The site on this target, a DUF1579 domain-containing protein, mixes charge with exposed backbone. A glycine-rich loop carries adjacent lysines and then a valine before running into a strand. A binder has to accommodate positive charges, polar main-chain groups and a greasy side chain, all within a short stretch.

Target sequence: MRQPQVLNALTISLLLSAALIAGHVRAQQMDHGAMTVAATPAPANAGERELAKVKGLIGTWDAPMGGKTMTDVFKPFAFGTAVLGEEWLDGKQVTATVFYVVDGELRADHYCDYLNQPRYAAKASADPAVIDLQFREATNLDAHPAHFHGTTWKVVDATHLVQDWYIVGGKKVGAVAHLEFVKRPQPAA

Starting design, a 63-residue minibinder: MIITIIGMTPDPNDPDRLLLVVHVITDDGGTITLNVYVDKDDLSDDDDLEDIIDDIYRIVIFL

Predicted starting complex, target first:
């Protein structure tokens, strides 16, 4: 049983050599910490300092809400450049919020069951226990004017988080939703 | 849905506003009690009252 004839190595070499040399040099110079976790650098700006406060909340938190349970789940997102906040009501996810930094400012984009998407910027605070998200804009307010107009968070301790959400009805009425979260125990790694 | 105003006090943070205690019975039989802020002059005009009720409805329908 004879193998097929070997392809002409000269033709294949000419097509691959330049691409492989350039790619090989870049790969060799890009020795990265795949085997080591690099220490997180000190936050470079106010937005990164505020994001670090949100990263401190990674985990699962429960709060009573009018006979129901609100559950917030904070996760690392986008390779650690963001945090995803999932909001669950009685075990069904209803909303989500993404926290990220642009132009040295912490932003938060909320995807809401009021059928709009409010967007916030943090008022930076030297208090490490305070996160203060102020309204910037929202989508769909013409059709869906009720929205969360901002929120103030207080980290009371490692397992207690208080949130006040400022609600506007669109025309005449404002309200505050007050949530007192307790952190679920984390399983051992 | 049934909306009842069960309390009314001045807003301590804004003298032009009232704090209303609103009790809501939802169509599924659940209850919600919330505090809302309104301009006190809006309670005397039928069009403003309609806007207040519409706003309360919009706030509570997803709670």
């Amino acid at each position: 049983m004879r193998q097929p004839q070997v392809l002409n190595a000269l033709t294949i070499s000419l097509l691959l050599s330049a691409a492989l040399i350039a790619g090989h040099v870049r790969a060799q110079q890009m020795d990265h910490g795949a085997m080591t976790v690099a220490a997180t650098p000190a936050p470079a700006n106010a937005g990164e300092r505020e994001l670090a406060k949100v990263k401190g909340l990674i985990g699962t938190w429960d709060a009573p809400m009018g006979g129901k349970t609100m559950t917030d789940v904070f996760k690392p997102f986008a390779f650690g450049t963001a945090v995803l906040g999932e909001e669950w009501l009685d075990g069904k996810q209803v909303t989500a919020t993404v926290f990220y930094v642009v132009d040295g400012e912490l932003r938060a984009d909320h995807y809401c069951d009021y059928l709009n998407q409010p967007r916030y910027a943090a008022k930076a605070s030297a208090d490490p226990a305070v996160i203060d998200l102020q309204f910037r804009e929202a989508t769909n307010l013409d059709a869906h004017p009720a929205h969360f107009h901002g929120t103030t968070w207080k980290v009371v301790d490692a397992t207690h988080l208080v949130q006040d959400w400022y609600i506007v009805g669109g025309k005449k009425v404002g309200a505050v939703a007050h949530l007192e979260f307790v952190k679920r125990p984390q399983p051992a790694a | 849905m049934i909306i009842t105003i069960i309390g009314m006090t001045p807003d301590p943070n804004d003298p032009d506003r009232l704090l209303l205690v609103v009790h809501v019975i939802t169509d599924d039989g659940g209850t919600i009690t919330l505090n809302v802020y309104v301009d006190k002059d809006d309670l005397s005009d039928d069009d403003d009252l309609e806007d207040i009720i519409d706003d309360i409805y919009r706030i509570v329908i997803f709670l």

At the start, the binder's second helix lies along target residues G169 to V173, and its third strand pairs with target G174. The end of the binder reaches a neighbouring patch, target D113 to L115. All structures and effects described here come from computer prediction, and none has been confirmed by experiment. Each trial mutates the working design, which is the best one so far.

Q: Binder I52, in the second helix, rests against target K172 and V173. What does I52->M do?

A: The modelled interaction gets weaker. Methionine keeps V173 but loses K172, the binder settles differently, and its D42 gives up a salt bridge to K172. A compact, branched side chain probably fits here better than a long, flexible one.

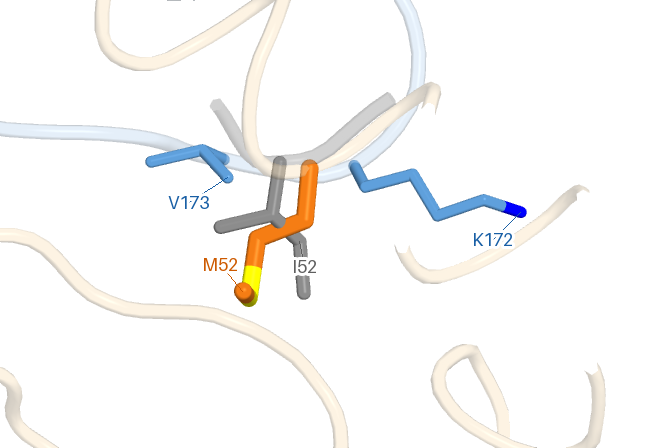
I52->M beside target K172 and V173, with the old side chain in gray, the new one in orange and target residues in blue. Throughout, dashed lines are the polar contacts of just the one model drawn; the description keeps to bonds found in a majority of the models.

Q: Binder D55, in the same helix, hydrogen bonds to the backbone of target K171, K172 and V173 and also touches G169. How does D55->K fare?

A: It is predicted to destabilize the complex greatly. The binder can no longer be placed reliably, so there are no new contacts to read. Aspartate's carboxylate likely gathers the loop's backbone NH groups, which lysine cannot do, and the new positive charge would sit near the target's lysines.

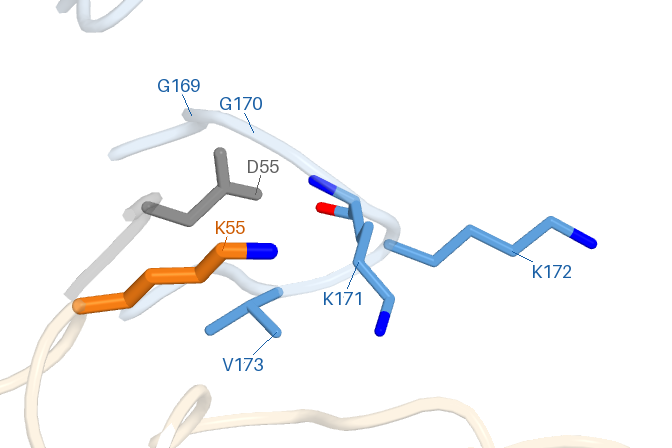
D55->K with target residues G169 through V173.

Q: Binder D51, a helical turn earlier, lies against target K171 and K172 and forms a salt bridge with K171. What follows from D51->Y?

A: This mutation is expected to hurt. Tyrosine still touches both lysines, but the salt bridge is gone, as is the hydrogen bond from binder R58 to the backbone of target G169. Contact alone seems a poor substitute for negative charge.

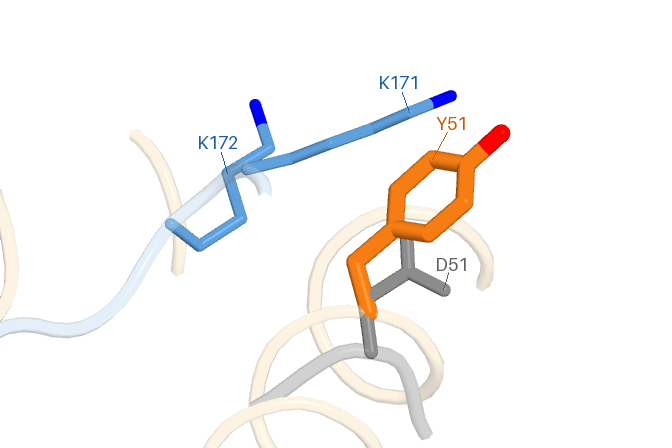
D51->Y next to target K171 and K172.

Q: Binder D55 holds the backbone of target K171 to V173 through its carboxylate. What happens with D55->N, an amide of nearly the same shape?

A: The modelled interaction becomes far weaker, and no dependable binding arrangement emerges. Asparagine removes the charge and turns one accepting oxygen into a donor group. The loop apparently needs more than a side chain of matching size.

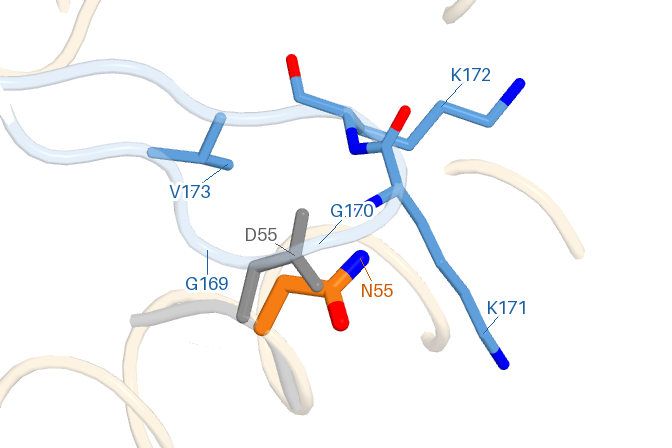
D55->N, overlaid on the earlier design's pose, with target G169 through V173.

Q: Binder Y37, in the third strand, makes a backbone hydrogen bond with target G174 and leans on A175. What is the effect of Y37->L?

A: Leucine is predicted to destabilize the complex. The binder moves, the backbone bond is lost, and L37 only grazes target K172, V173 and G174. Leucine has the same main-chain groups, so the aromatic ring may be what keeps the strands aligned.

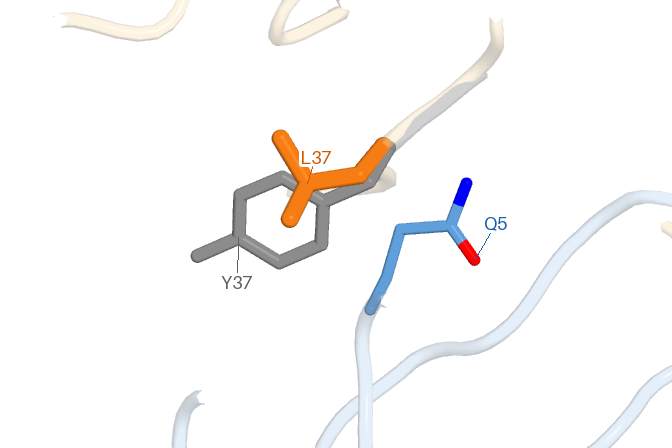
Y37->L near target Q5, with the old binder superimposed on the new pose.

Q: Binder I52 sits against target K172 and V173. How does the complex respond to I52->F?

A: The swap is expected to hurt. Like methionine, phenylalanine keeps only V173 and repositions the binder. Binder D51 gains a salt bridge to K172, but binder I56 comes away from V173. Both replacements are hydrophobic, which suggests that isoleucine's shape matters.

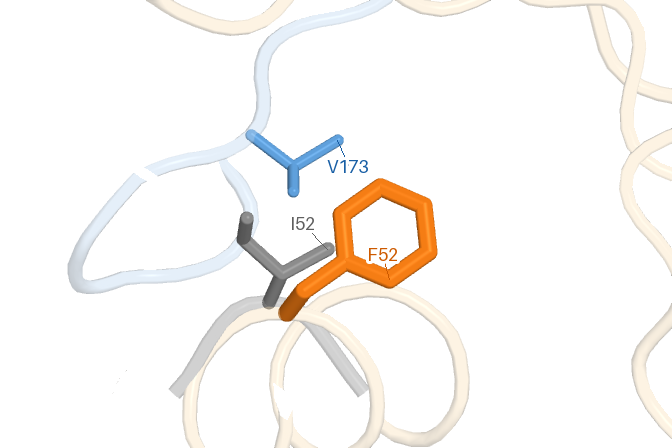
I52->F beside target V173, with the old binder superimposed on the new pose.

Q: Binder D51 pairs its charge with target K171 and touches K172. What comes of lengthening it with D51->E?

A: The modelled interaction stays about the same, and the working design keeps aspartate. Glutamate preserves the salt bridge and reaches both lysines. Binder R58 loses its bond to target G169, as it did with tyrosine, so the missing charge is the likelier reason for tyrosine's result.

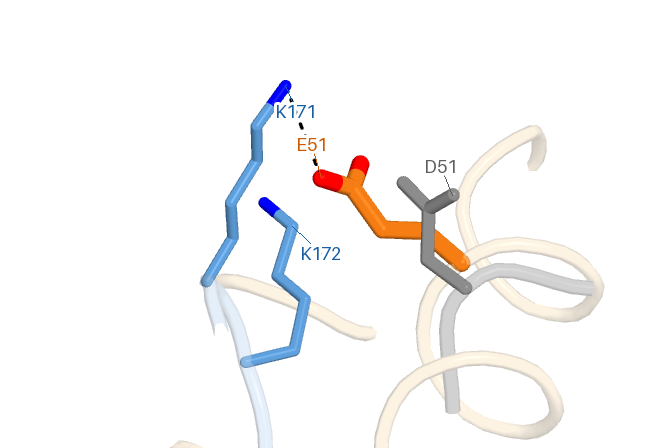
D51->E next to target K171 and K172.

Q: Binder T26, in the second strand, has no consistent contact with the target. What does T26->F do?

A: It is predicted to stabilize the complex greatly and joins the working design. F26 makes no lasting target contact either. Elsewhere, binder D51 gains a salt bridge to target K172 while binder D42 loses one, and binder D55 picks up target G170. These small exchanges do not explain so large a gain. The ring might steady the binder's own fold, but that is conjecture.

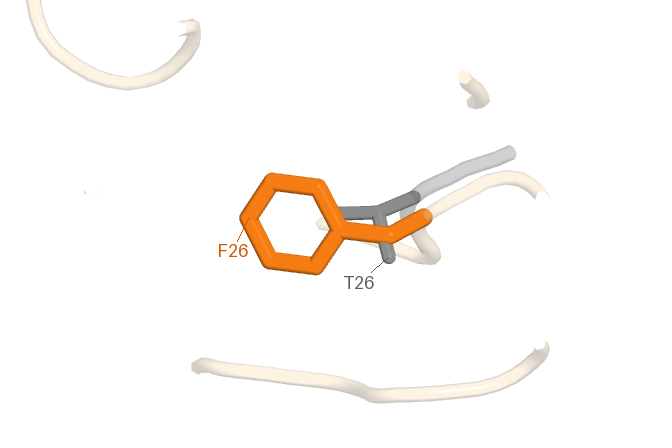
T26->F, with the old binder superimposed on the new pose and no target residue near enough to draw.

Q: Binder I2, in the first strand, also lacks a regular partner on the target. How does I2->V turn out?

A: Little change is predicted, and isoleucine stays. The binder's placement alters, but valine forms no persistent contact. Trimming a carbon here seems to be tolerated.

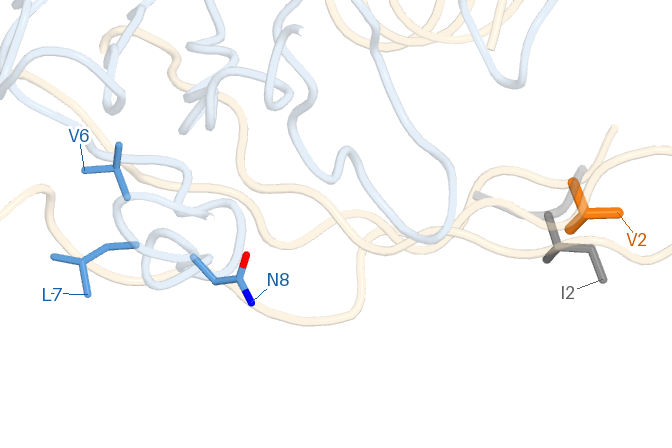
I2->V with target V6, L7 and N8.

Q: Binder N35, in the third strand, just brushes target A175. What is the result of N35->T?

A: The modelled interaction gets stronger, so the working design now carries T26->F + N35->T. The binder adjusts its position, yet threonine also only skims A175, leaving no new contact to credit. Its branched side chain generally suits strands and may firm up the one that pairs with the target.

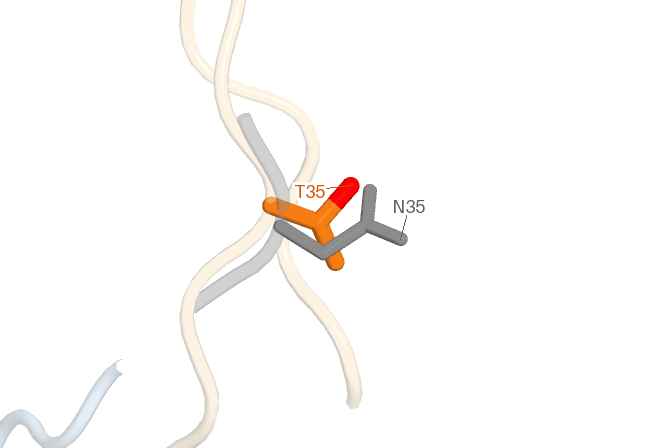
N35->T, with no target residue close enough to be shown.

Q: Binder D55 now touches target G169, G170, K171 and V173 and retains its hydrogen bonds to the loop backbone. What about D55->L?

A: This is expected to hurt severely, and the prediction settles on no trustworthy placement. Leucine resembles aspartate in outline, but its side chain cannot accept hydrogen bonds. Together with lysine and asparagine, it points to a need for the carboxylate itself.

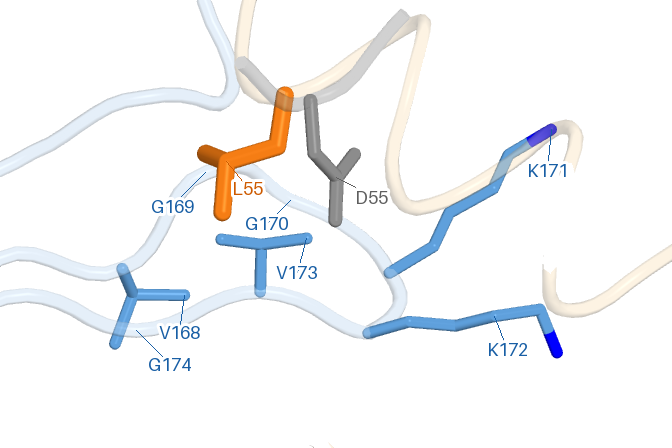
D55->L, overlaid on the earlier design's pose, with target V168 through G174.

Q: Binder Y37 lies over target G174 and A175, its backbone bonded to G174. What happens when Y37->F removes the hydroxyl?

A: The predicted stability hardly moves, and tyrosine is retained. Phenylalanine keeps the backbone bond and both contacts. Set beside leucine's result, this suggests that the flat ring is useful and the hydroxyl dispensable.

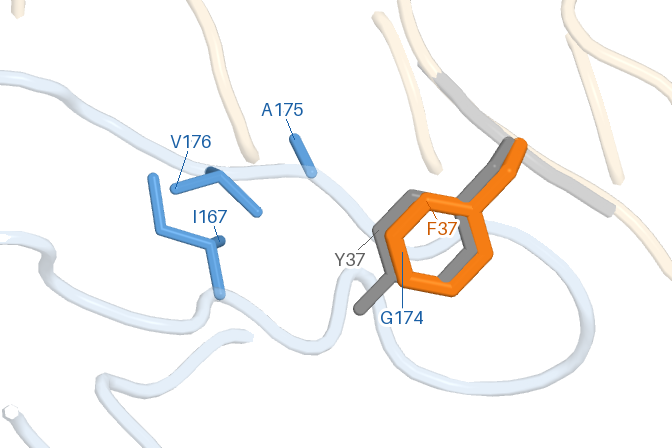
Y37->F among target I167, G174, A175 and V176.

Q: Binder I32, in the third strand, makes no sustained contact with the target. How does I32->F fare?

A: The complex is predicted to be destabilized. The ring reaches target M65 and G66, but the binder is displaced and its D51 loses the salt bridge to target K172. The added contact may come at the expense of the fit at the lysine loop.

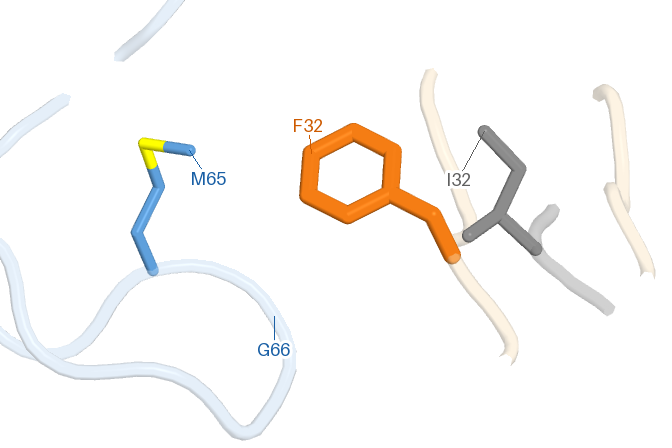
I32->F against target M65 and G66.

Q: Binder V36, further along that strand, nestles against target V173. What does the extra carbon of V36->I do?

A: It makes the modelled interaction much weaker. Isoleucine still touches V173, but the binder shifts, its V38 loses contact with V173, and the salt bridge from binder D51 to target K172 breaks. The space around V173 probably has no room to spare.

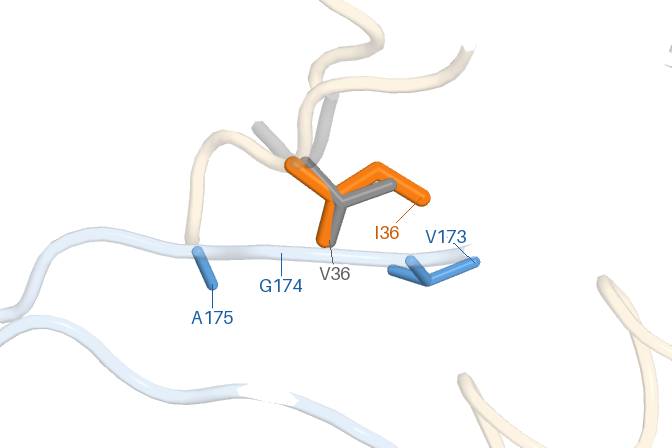
V36->I beside target V173, G174 and A175.

Q: Binder F62, in the terminal loop, covers target D113, Y114 and L115. What follows from F62->L?

A: It is expected neither to help nor to hurt appreciably, and phenylalanine remains. Leucine holds D113 and Y114 but lets go of L115, so that contact appears to contribute little.

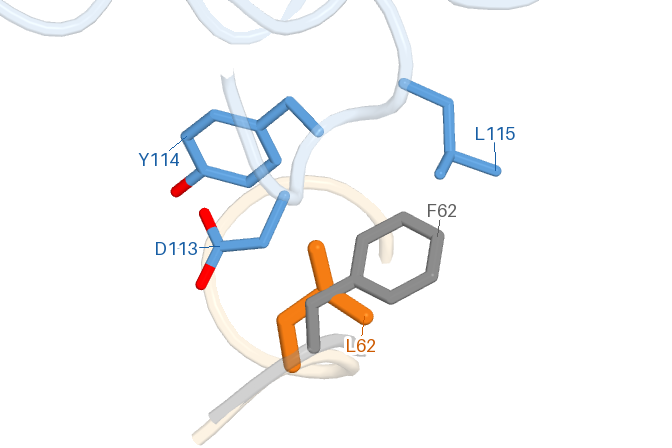
F62->L with target D113, Y114 and L115.

Q: Binder L63, at the end of the chain, has only a glancing contact with target K68. What is the effect of L63->F?

A: The modelled interaction is essentially unchanged, so leucine stays. The binder sits differently, and the ring lightly brushes target Y114 instead. Neither side chain seems engaged enough to matter.

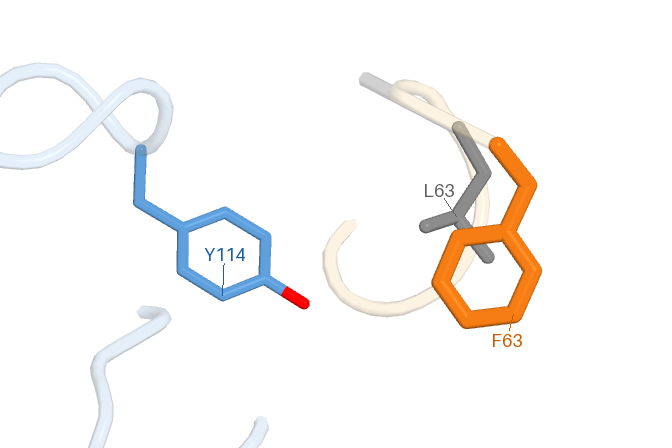
L63->F near target Y114.

The best design overall carries T26->F + N35->T. Its modelled interaction is far stronger than that of the starting design, and its interface is predicted with confidence.

Final design: MIITIIGMTPDPNDPDRLLLVVHVIFDDGGTITLTVYVDKDDLSDDDDLEDIIDDIYRIVIFL

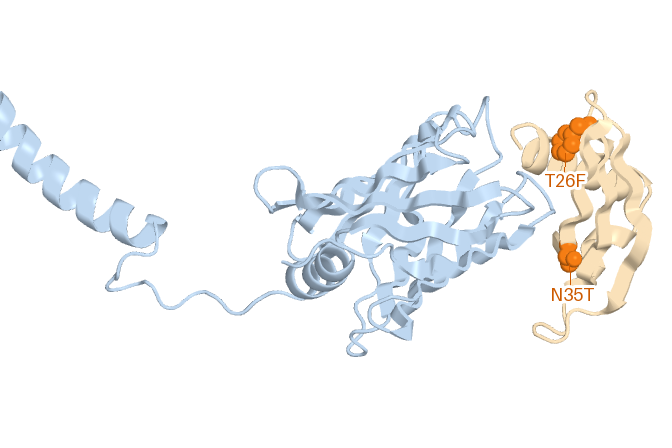
The whole final complex, with the target in pale blue, the binder in pale orange and the side chains that differ from the start as orange spheres.

Against this target, the predictions favor a binder that grips the loop from G169 to V173. Aspartate at binder position 55 bonds to the loop's backbone, and the positive, neutral amide and hydrophobic replacements all carry large predicted penalties. Binder position 51 is best kept acidic, as aspartate or glutamate, to meet the lysines. Binder D48 adds a salt bridge to target K172, though it was never varied.

Around target V173, the predictions favor a close hydrophobic fit from binder V36 and I52, accompanied by the untested V38, I56 and I59. Avoid enlarging position 36 or putting a longer or bulkier side chain at 52. An aromatic ring at binder position 37, tyrosine or phenylalanine, preserves the backbone pairing with target G174.

Outside this core, phenylalanine at binder position 26 and threonine at 35 are expected to help despite little or no direct contact. Binder positions 2, 62 and 63 tolerate the hydrophobic swaps tried, whereas reaching for target M65 and G66 with a bulky ring at binder position 32 is predicted to hurt.